# Mutating a nanobody against a group III truncated hemoglobin

Target, a group III truncated hemoglobin from Chitiniphilus (possibly one domain of the protein): MSSLAYAIGIDRIMAVIDDFIDVASQHPVMIALISRAPAATPWRQRLLAFWYAALDGESYRLAARNDEASLFNLVGSSEWRTLDEVLRGAIERNLPPYLARQWDRRLDSIGESIPG

Starting nanobody (VHH): QVQLVESGGGPVEAGGSLRLSCAASGRTDGIRRMAWFRQAPGKEREFLSVLNLRFSVTSIADSVKGRFTMSRDPAKITVYLQMNGLKPEDTAVYYCAAVKIVENFLLELPEEYDDWGQGTQVTVSS

Predicted structure:
């Protein structure tokens, strides 16, 4: 039994992340959000590390525990809604529908697990 | 390898205008961002503007907002920097930069770019 991360493959995960960064960097809500982090923050690497772990069956909390600047600390906020929408777009553009639906369900699970 | 060639620099009187060009050639597939920086004597490279090639959208540094505008040729990988209302403090070597793997959202640091032109000198006299 392979994980969802393995089924999608690292190249496609990276394609989703690169697409996400392209779109998010043009979105005013996302720009305002990322301006709160240090200028040299390696967001591509952090997003890859987080999503590979989260898609490999680990919880998002485990993947994010050593990343105090993680965007996923924003789950439950209005900014999360924007992040969620942009990310789903990138997922659906870069994956076949079967795999996109599975990543979308993992993202749903992360959004539902945050205290109000 | 990406080759970047800047042009359009030169001497100009204060209050004048210049338009810089940067043409990319070589292995240009996959360039995601192109940017303008400048370096005055004895100073570090200063971010001016960056263009997202996918959407043709630009961001510009506050220090030059309203005076400088970045744009691109829709048909090729060439970007421009229109500089208006030039002042003596704008005197610098102006550099074009490009990157294929975007590590960050803002891309205002020189080390975030892989390929650089040789630069074009802009000298603003009073």
């Amino acid at each position: 039994m392979s994980s969802l991360a393995y089924a999608i493959g690292i190249d496609r995960i990276m394609a989703v992340i690169d697409d996400f960064i392209d779109v998010a960097s043009q979105h005013p809500v996302m720009i305002a959000l990322i301006s709160r982090a240090p200028a040299a923050t390696p967001w591509r690497q952090r997003l890859l590390a987080f999503w590979y772990a989260a898609l490999d069956g680990e919880s998002y909390r485990l993947a994010a525990r050593n990343d105090e600047a993680s965007l996923f600390n924003l789950v439950g906020s209005s900014e999360w809604r924007t992040l969620d929408e942009v990310l789903r777009g990138a997922i659906e553009r870069n994956l076949p529908p079967y795999l996109a639906r599975q990543w979308d369900r993992r993202l749903d699970s992360i959004g539902e697990s945050i205290p109000g | 390898q990406v080759q970047l060639v800047e042009s359009g620099g030169g001497p100009v009187e204060a209050g004048g205008s210049l338009r810089l060009s940067c043409a990319a050639s070589g292995r240009t597939d996959g360039i995601r961002r192109m940017a303008w920086f400048r370096q005055a004597p004895g100073k570090e490279r200063e971010f001016l503007s960056v263009l997202n090639l996918r959407f043709s959208v630009t961001s510009i540094a506050d220090s030059v907002k309203g005076r400088f505008t970045m744009s691109r040729d829709p048909a090729k990988i060439t970007v421009y920097l229109q500089m208006n209302g030039l002042k003596p403090e704008d005197t610098a070597v102006y550099y074009c930069a490009a990157v294929k793997i975007v590590e960050n959202f803002l891309l205002e640091l020189p080390e975030e770019y892989d390929d650089w032109g040789q630069g074009t000198q802009v000298t603003v006299s009073s």

Numbering runs sequentially along each chain, without an antibody scheme. All structures and outcomes here came from a prediction model, so real binding may differ.

The site was mostly helical, covering target Asp18 to Gln26, Ile31, Ile34, Ser35, Trp43 to Gln45, Leu47 and Arg93, plus a loop at Ala40 to Pro42. Nanobody Arg32 and Arg33 (CDR1) and Arg54 (CDR2) gathered around target Asp22, while CDR3 lay across the hydrophobic residues and the loop. A script chose the mutations, and each mutant was built on the incumbent, the best design so far.

## 1. V57I

V57I left predicted affinity essentially unchanged, and the starting design remained the incumbent. In CDR2, isoleucine rested against target Gln26 as valine had. Nanobody Val102 gained contact with target Ile21, while nanobody Phe55 and Leu109 lost touch with target Gln26 and Ala40, respectively. The extra carbon apparently offered little beside a polar side chain.

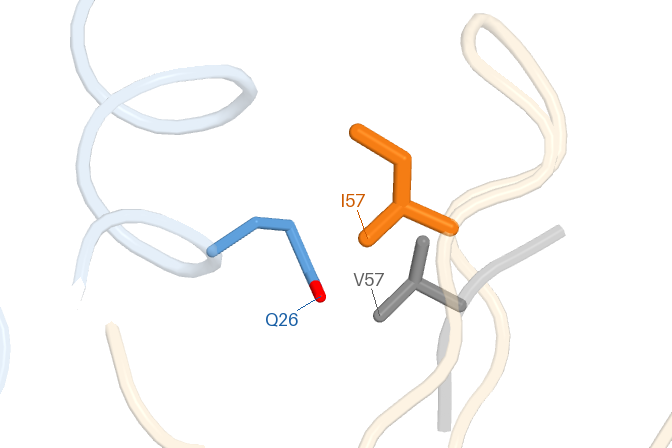
V57I beside target Gln26, with the old side chain gray, the new one orange and target residues blue. In every panel, a dashed line is a polar contact in that particular model; the text goes by what most predictions agree on, which may be fewer bonds.

## 2. R33E and R54W

With R33E and R54W, the nanobody was predicted to bind far worse, and the pair was dropped. Nanobody Arg33 had formed a salt bridge with target Asp22 and a hydrogen bond to Ser25, while nanobody Arg54 had bridged to Asp19 and Asp22. The mutant could not be placed reliably. Removing positive charge and adding negative charge beside these aspartates probably hurt, though the mutations cannot be judged separately.

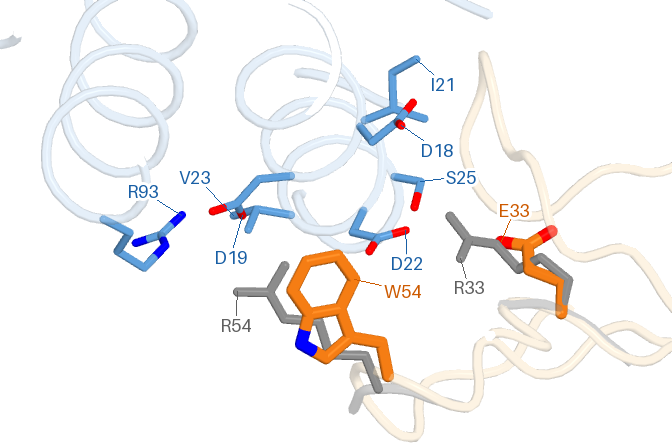
R33E and R54W laid onto the earlier pose, near target Asp19, Asp22, Ser25 and Arg93.

## 3. V57T and L106I

V57T with L106I came out ahead in the prediction and became the incumbent. Threonine, shaped like valine but carrying a hydroxyl, kept the contact with target Gln26 and added a hydrogen bond to it. In CDR3, Ile106 leaned on target Ile31, where leucine had met Ile34. Nanobody Glu103 lost its contact with target Pro42 and its hydrogen bond to the Gln45 backbone. Either the new polar bond or the shifted hydrophobic fit could explain the gain.

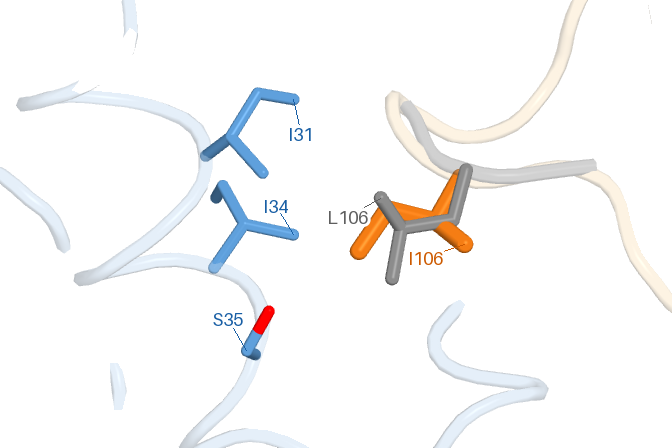
L106I among target Ile31, Ile34 and Ser35.

## 4. E103Y

Predicted affinity was lower with E103Y, so it was not kept. In the incumbent, this CDR3 glutamate formed a salt bridge with target Arg44 and backbone hydrogen bonds with Trp43 and Arg44. Tyrosine preserved the backbone bonds and lay against Arg44 and Gln45, but had no charge to offer. That suggests the charge pair was worth more than the ring's added surface.

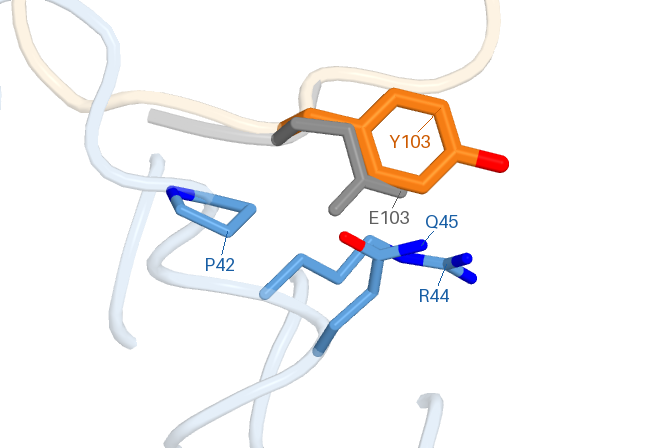
E103Y next to target Pro42, Arg44 and Gln45.

## 5. F105G

F105G was expected to hurt badly and was discarded. This CDR3 ring had nestled among target Phe20, Ile21, Ala24, Ile34 and Trp43, and without it the model found no convincing pose. Glycine would leave that hydrophobic pocket empty and make the loop more flexible, so Phe105 looked like an anchor.

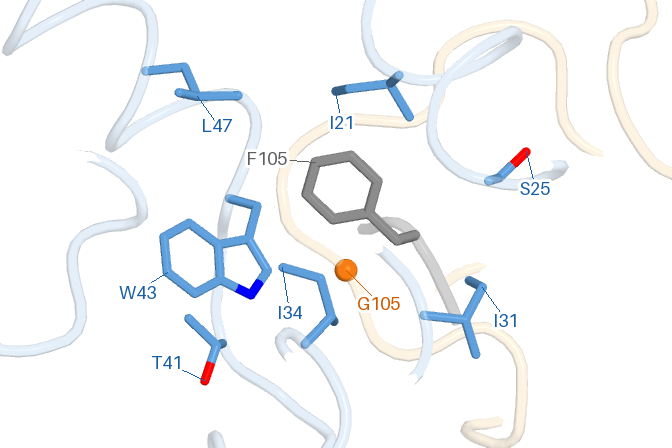
F105G laid onto the earlier pose, with target Ile21, Ile34, Trp43 and Leu47 among the surrounding residues.

## 6. V102P and P110E

The mutant carrying V102P and P110E was predicted to bind better and took over as incumbent. Both sat in CDR3. Pro102 only grazed target Ile21 and Arg44, like the valine before it, and neither residue at 110 made lasting contact. Nanobody Glu103 regained its contact with target Pro42 and its bond to the Gln45 backbone. Moving a proline may have favored the loop's bound shape, but neither mutation was tested alone.

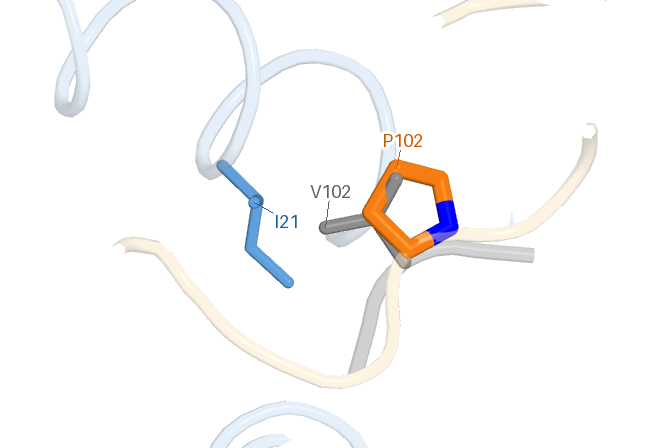
V102P near target Ile21.

## 7. R33L and F55V

R33L plus F55V fell far behind in the prediction, and the incumbent stayed. Nanobody Arg33 had engaged target Asp22 and Ser25, and Phe55 in CDR2 had covered target Asp22, Val23 and Gln26. No trustworthy pose emerged. Leucine cannot make arginine's polar bonds and valine covers less helix than a ring, so either loss may have contributed.

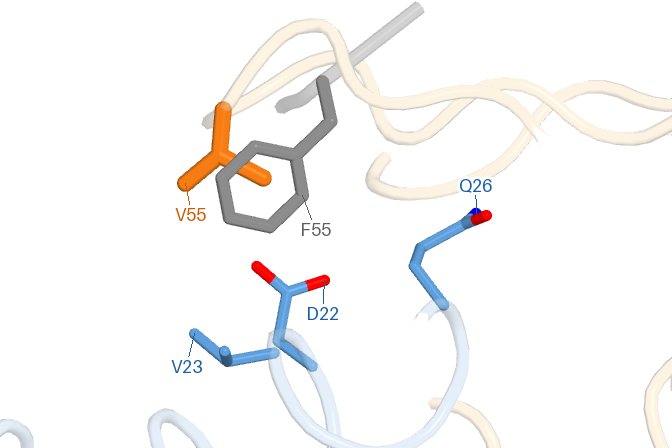
F55V opposite target Asp22, Val23 and Gln26.

## 8. F55H and E103V

Combining F55H with E103V gave much lower predicted affinity, and both were rejected. The mutant's placement was uncertain. Histidine put a smaller, more polar ring where nanobody Phe55 had covered target Val23 and its neighbors. Valine replaced a glutamate that had lain along target Pro42 and Arg44, and its branching might have disturbed the backbone pairing there. The share of each was unclear.

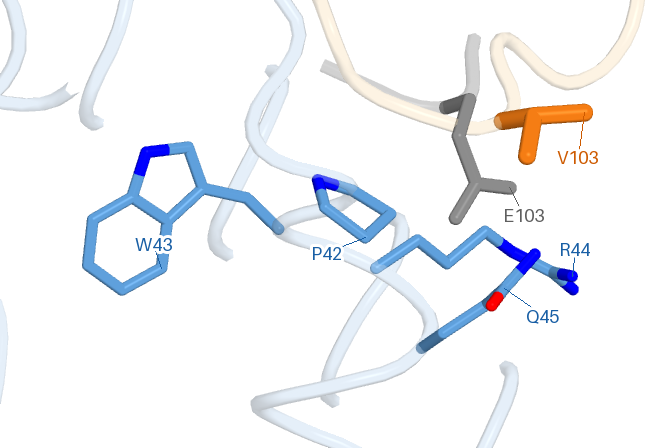
E103V laid onto the earlier pose, alongside target Pro42, Trp43, Arg44 and Gln45.

## 9. E112D

E112D was superior by the score and became the incumbent. Neither acid at this CDR3 position touched the target consistently. Elsewhere, nanobody Glu103 formed a salt bridge with target Arg44 while giving up Pro42 and the Gln45 backbone, and nanobody Thr57 lost its hydrogen bond to target Gln26. The shorter side chain may have adjusted the loop, but the contacts did not clearly explain the gain.

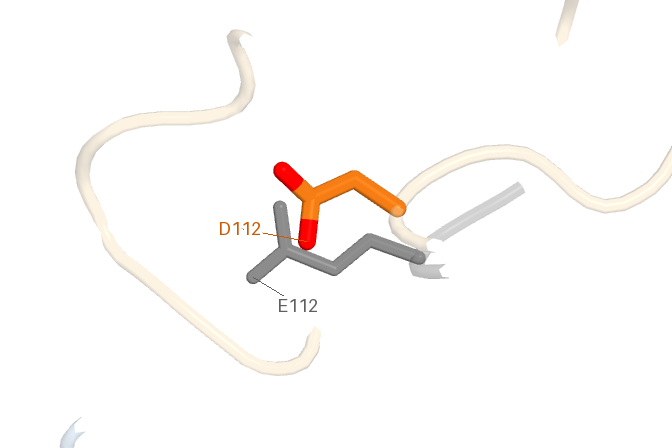
E112D, with no target residue close enough to be drawn.

## 10. R54Y and N104F

R54Y together with N104F was predicted to bind much worse and went no further. The model could not settle on a pose. Tyrosine lacked the charge with which nanobody Arg54 had held target Asp19 and Asp22. Phenylalanine lacked the amide that had let Asn104, in CDR3, hydrogen-bond to the target Thr41 backbone. Both swaps traded polar pairing for aromatic bulk, and either could have been costly.

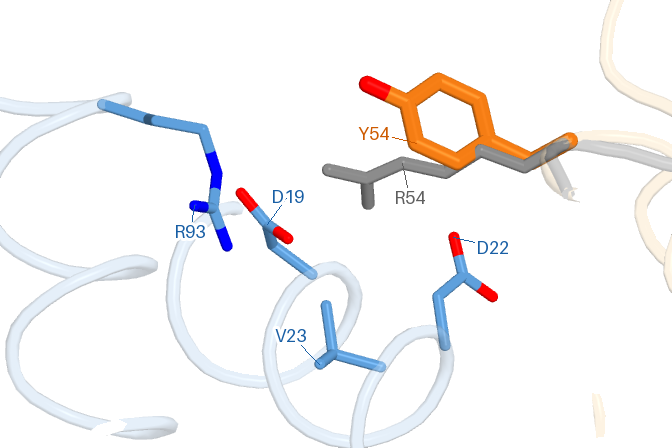
R54Y laid onto the earlier pose, near target Asp19, Asp22, Val23 and Arg93.

## 11. T57A and F105N

The prediction put T57A with F105N far behind the incumbent, which was retained. No dependable pose was found. Nanobody Thr57 had only brushed target Gln26, whereas Phe105 had filled the hydrophobic pocket, now reaching target Leu47 too. A small polar amide suits such surroundings poorly, so F105N was the likelier cause, in line with the glycine result.

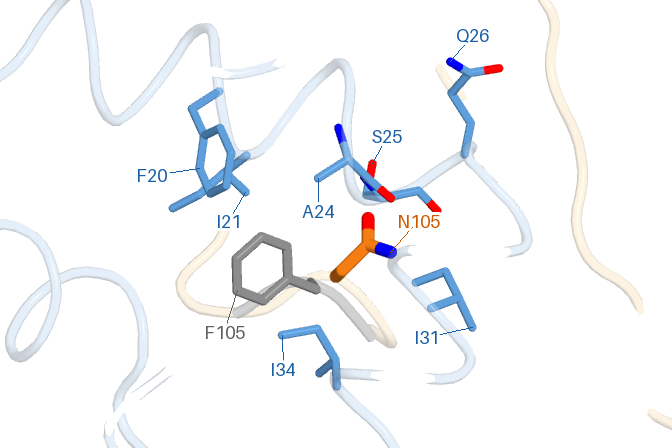
F105N laid onto the earlier pose, facing target Phe20, Ile21, Ala24 and Ile34.

## 12. T57S

T57S made no appreciable difference to predicted binding, and threonine stayed. Serine skimmed target Gln26 just as threonine had. Together with the earlier isoleucine result, this suggested a tolerant position at the edge of the interface.

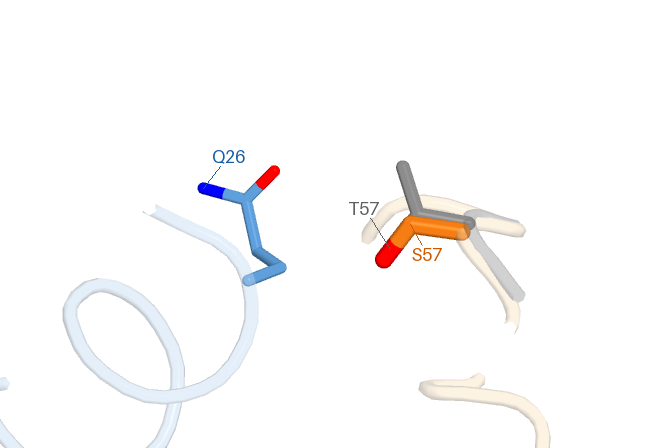
T57S beside target Gln26.

## 13. F55S

Predicted affinity dropped steeply with F55S, which was set aside. Serine hydrogen-bonded to target Gln26 but gave up the ring's broad contact with Asp22, Val23 and Gln26. Nanobody Asn52 also switched its hydrogen bond from the backbone of target Asp22 to the side chain. A new hydrogen bond apparently could not replace the buried surface, a reading consistent with the valine and histidine mutants.

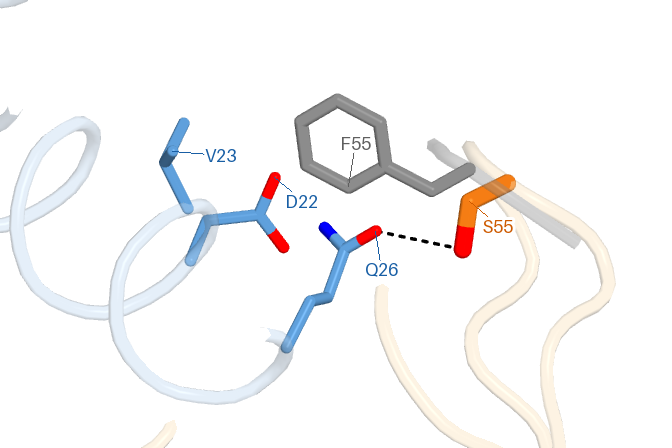
F55S opposite target Asp22, Val23 and Gln26.

## 14. I101V and N104Y

I101V and N104Y together were expected to hurt severely, and neither was carried forward. The mutant had no well-defined pose. Valine shortened a CDR3 side chain that had rested on target Arg44, and tyrosine replaced the asparagine bonded to the target Thr41 backbone. A large ring may not fit against that loop, although both aromatics tried at 104 came with another mutation.

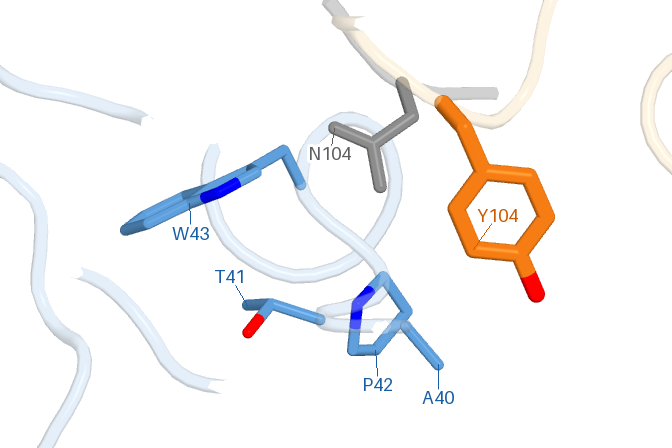
N104Y laid onto the earlier pose, against target Ala40, Thr41, Pro42 and Trp43.

## 15. R33H

R33H was inferior by the score, so arginine remained. Shorter and mostly uncharged, histidine hardly reached target Asp22, and both the salt bridge and the hydrogen bond to Ser25 disappeared. Nanobody Asn52 also lost its bond to the Asp22 backbone. Nanobody Thr57 bonded to target Gln26 and nanobody Leu109 met target Ala39, without making up the deficit. Arginine's reach and charge both seemed useful here.

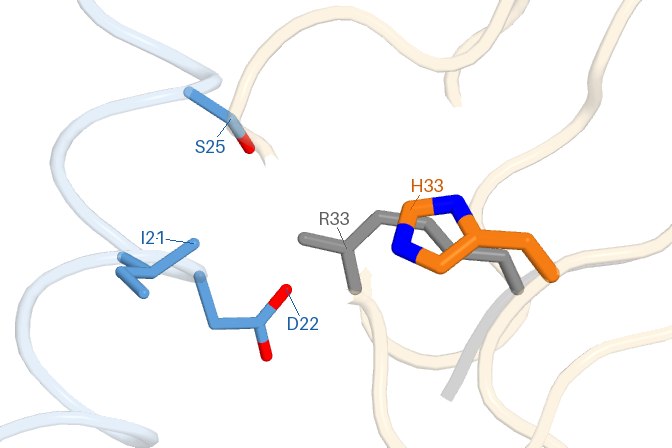
R33H near target Ile21, Asp22 and Ser25.

## 16. R33K and F105T

The R33K and F105T mutant was predicted to bind far worse and was rejected. Its pose was too uncertain to interpret. Lysine kept the positive charge that had faced target Asp22, though not arginine's forked hydrogen-bonding group. Threonine was small and polar for the pocket beside target Trp43. The earlier glycine result suggested that losing the ring could suffice, leaving lysine's own effect unknown.

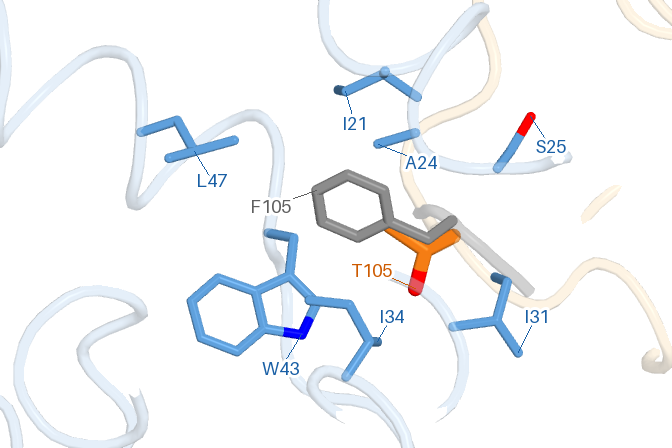
F105T laid onto the earlier pose, among target Ile21, Ala24, Ile34, Trp43 and Leu47.

## 17. P102I and F105M

P102I with F105M came out far behind in the prediction, leaving the incumbent in place. Ile102 made firmer contact with target Ile21 than proline had. Met105 retained target Ile21, Ala24, Ile34 and Trp43 and added Ser25, but missed Phe20 and Leu47. Nanobody Glu103 traded its Arg44 salt bridge for contacts with target Pro42 and the Gln45 backbone, and nanobody Asn104 traded its Thr41 bond for contact with target Ala40. Poorer pocket filling, a looser loop, or both may have been responsible.

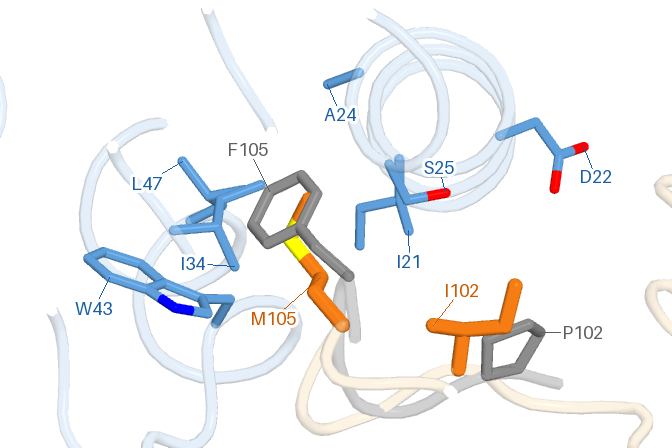
F105M and P102I near target Ile21, Ala24, Ile34, Trp43 and Leu47.

## The final design and what the target wants

Mutant 9 was the best overall, carrying V57T, V102P, L106I, P110E and E112D. It was predicted to bind far better than the starting nanobody, with a confidently modelled interface.

Final sequence: QVQLVESGGGPVEAGGSLRLSCAASGRTDGIRRMAWFRQAPGKEREFLSVLNLRFSTTSIADSVKGRFTMSRDPAKITVYLQMNGLKPEDTAVYYCAAVKIPENFILELEEDYDDWGQGTQVTVSS

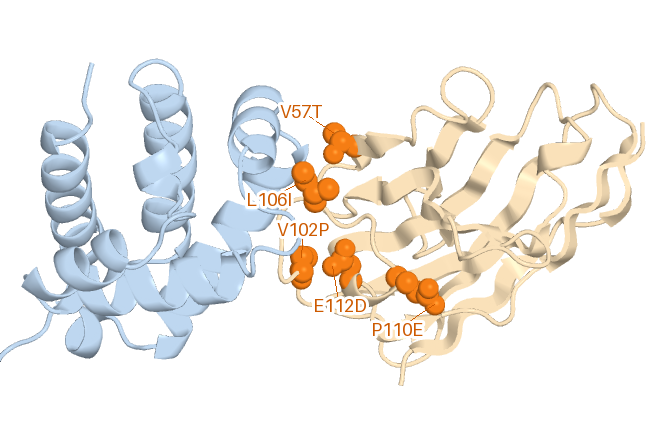
The final complex, with the target pale blue, the nanobody pale orange and the side chains that differ from the start as orange spheres.

The predictions favored phenylalanine at two nanobody positions: 105, in the pocket formed by target Phe20, Ile21, Ala24, Ile34, Trp43 and Leu47, and 55, over target Asp22, Val23 and Gln26. Every mutant that replaced either ring fell far behind, and single mutations confirmed each position's importance in the model.

They also favored complementary charge, with nanobody Arg32, Arg33 and Arg54 around target Asp22, Arg54 also reaching Asp19, and nanobody Glu103 against target Arg44. Single mutations supported Arg33 and Glu103. Arg54, Ile101 against target Arg44, and Asn104 at the target Thr41 backbone were changed only in pairs, while Arg32 and Asn52 were never varied.

The predicted gains came from peripheral positions, mostly in CDR3, and position 57 tolerated modest changes. For this target, the predictions favor tuning those edges while avoiding small or polar replacements for the two rings, loss of the charge pairs and, more tentatively, aromatic bulk at 54 or 104.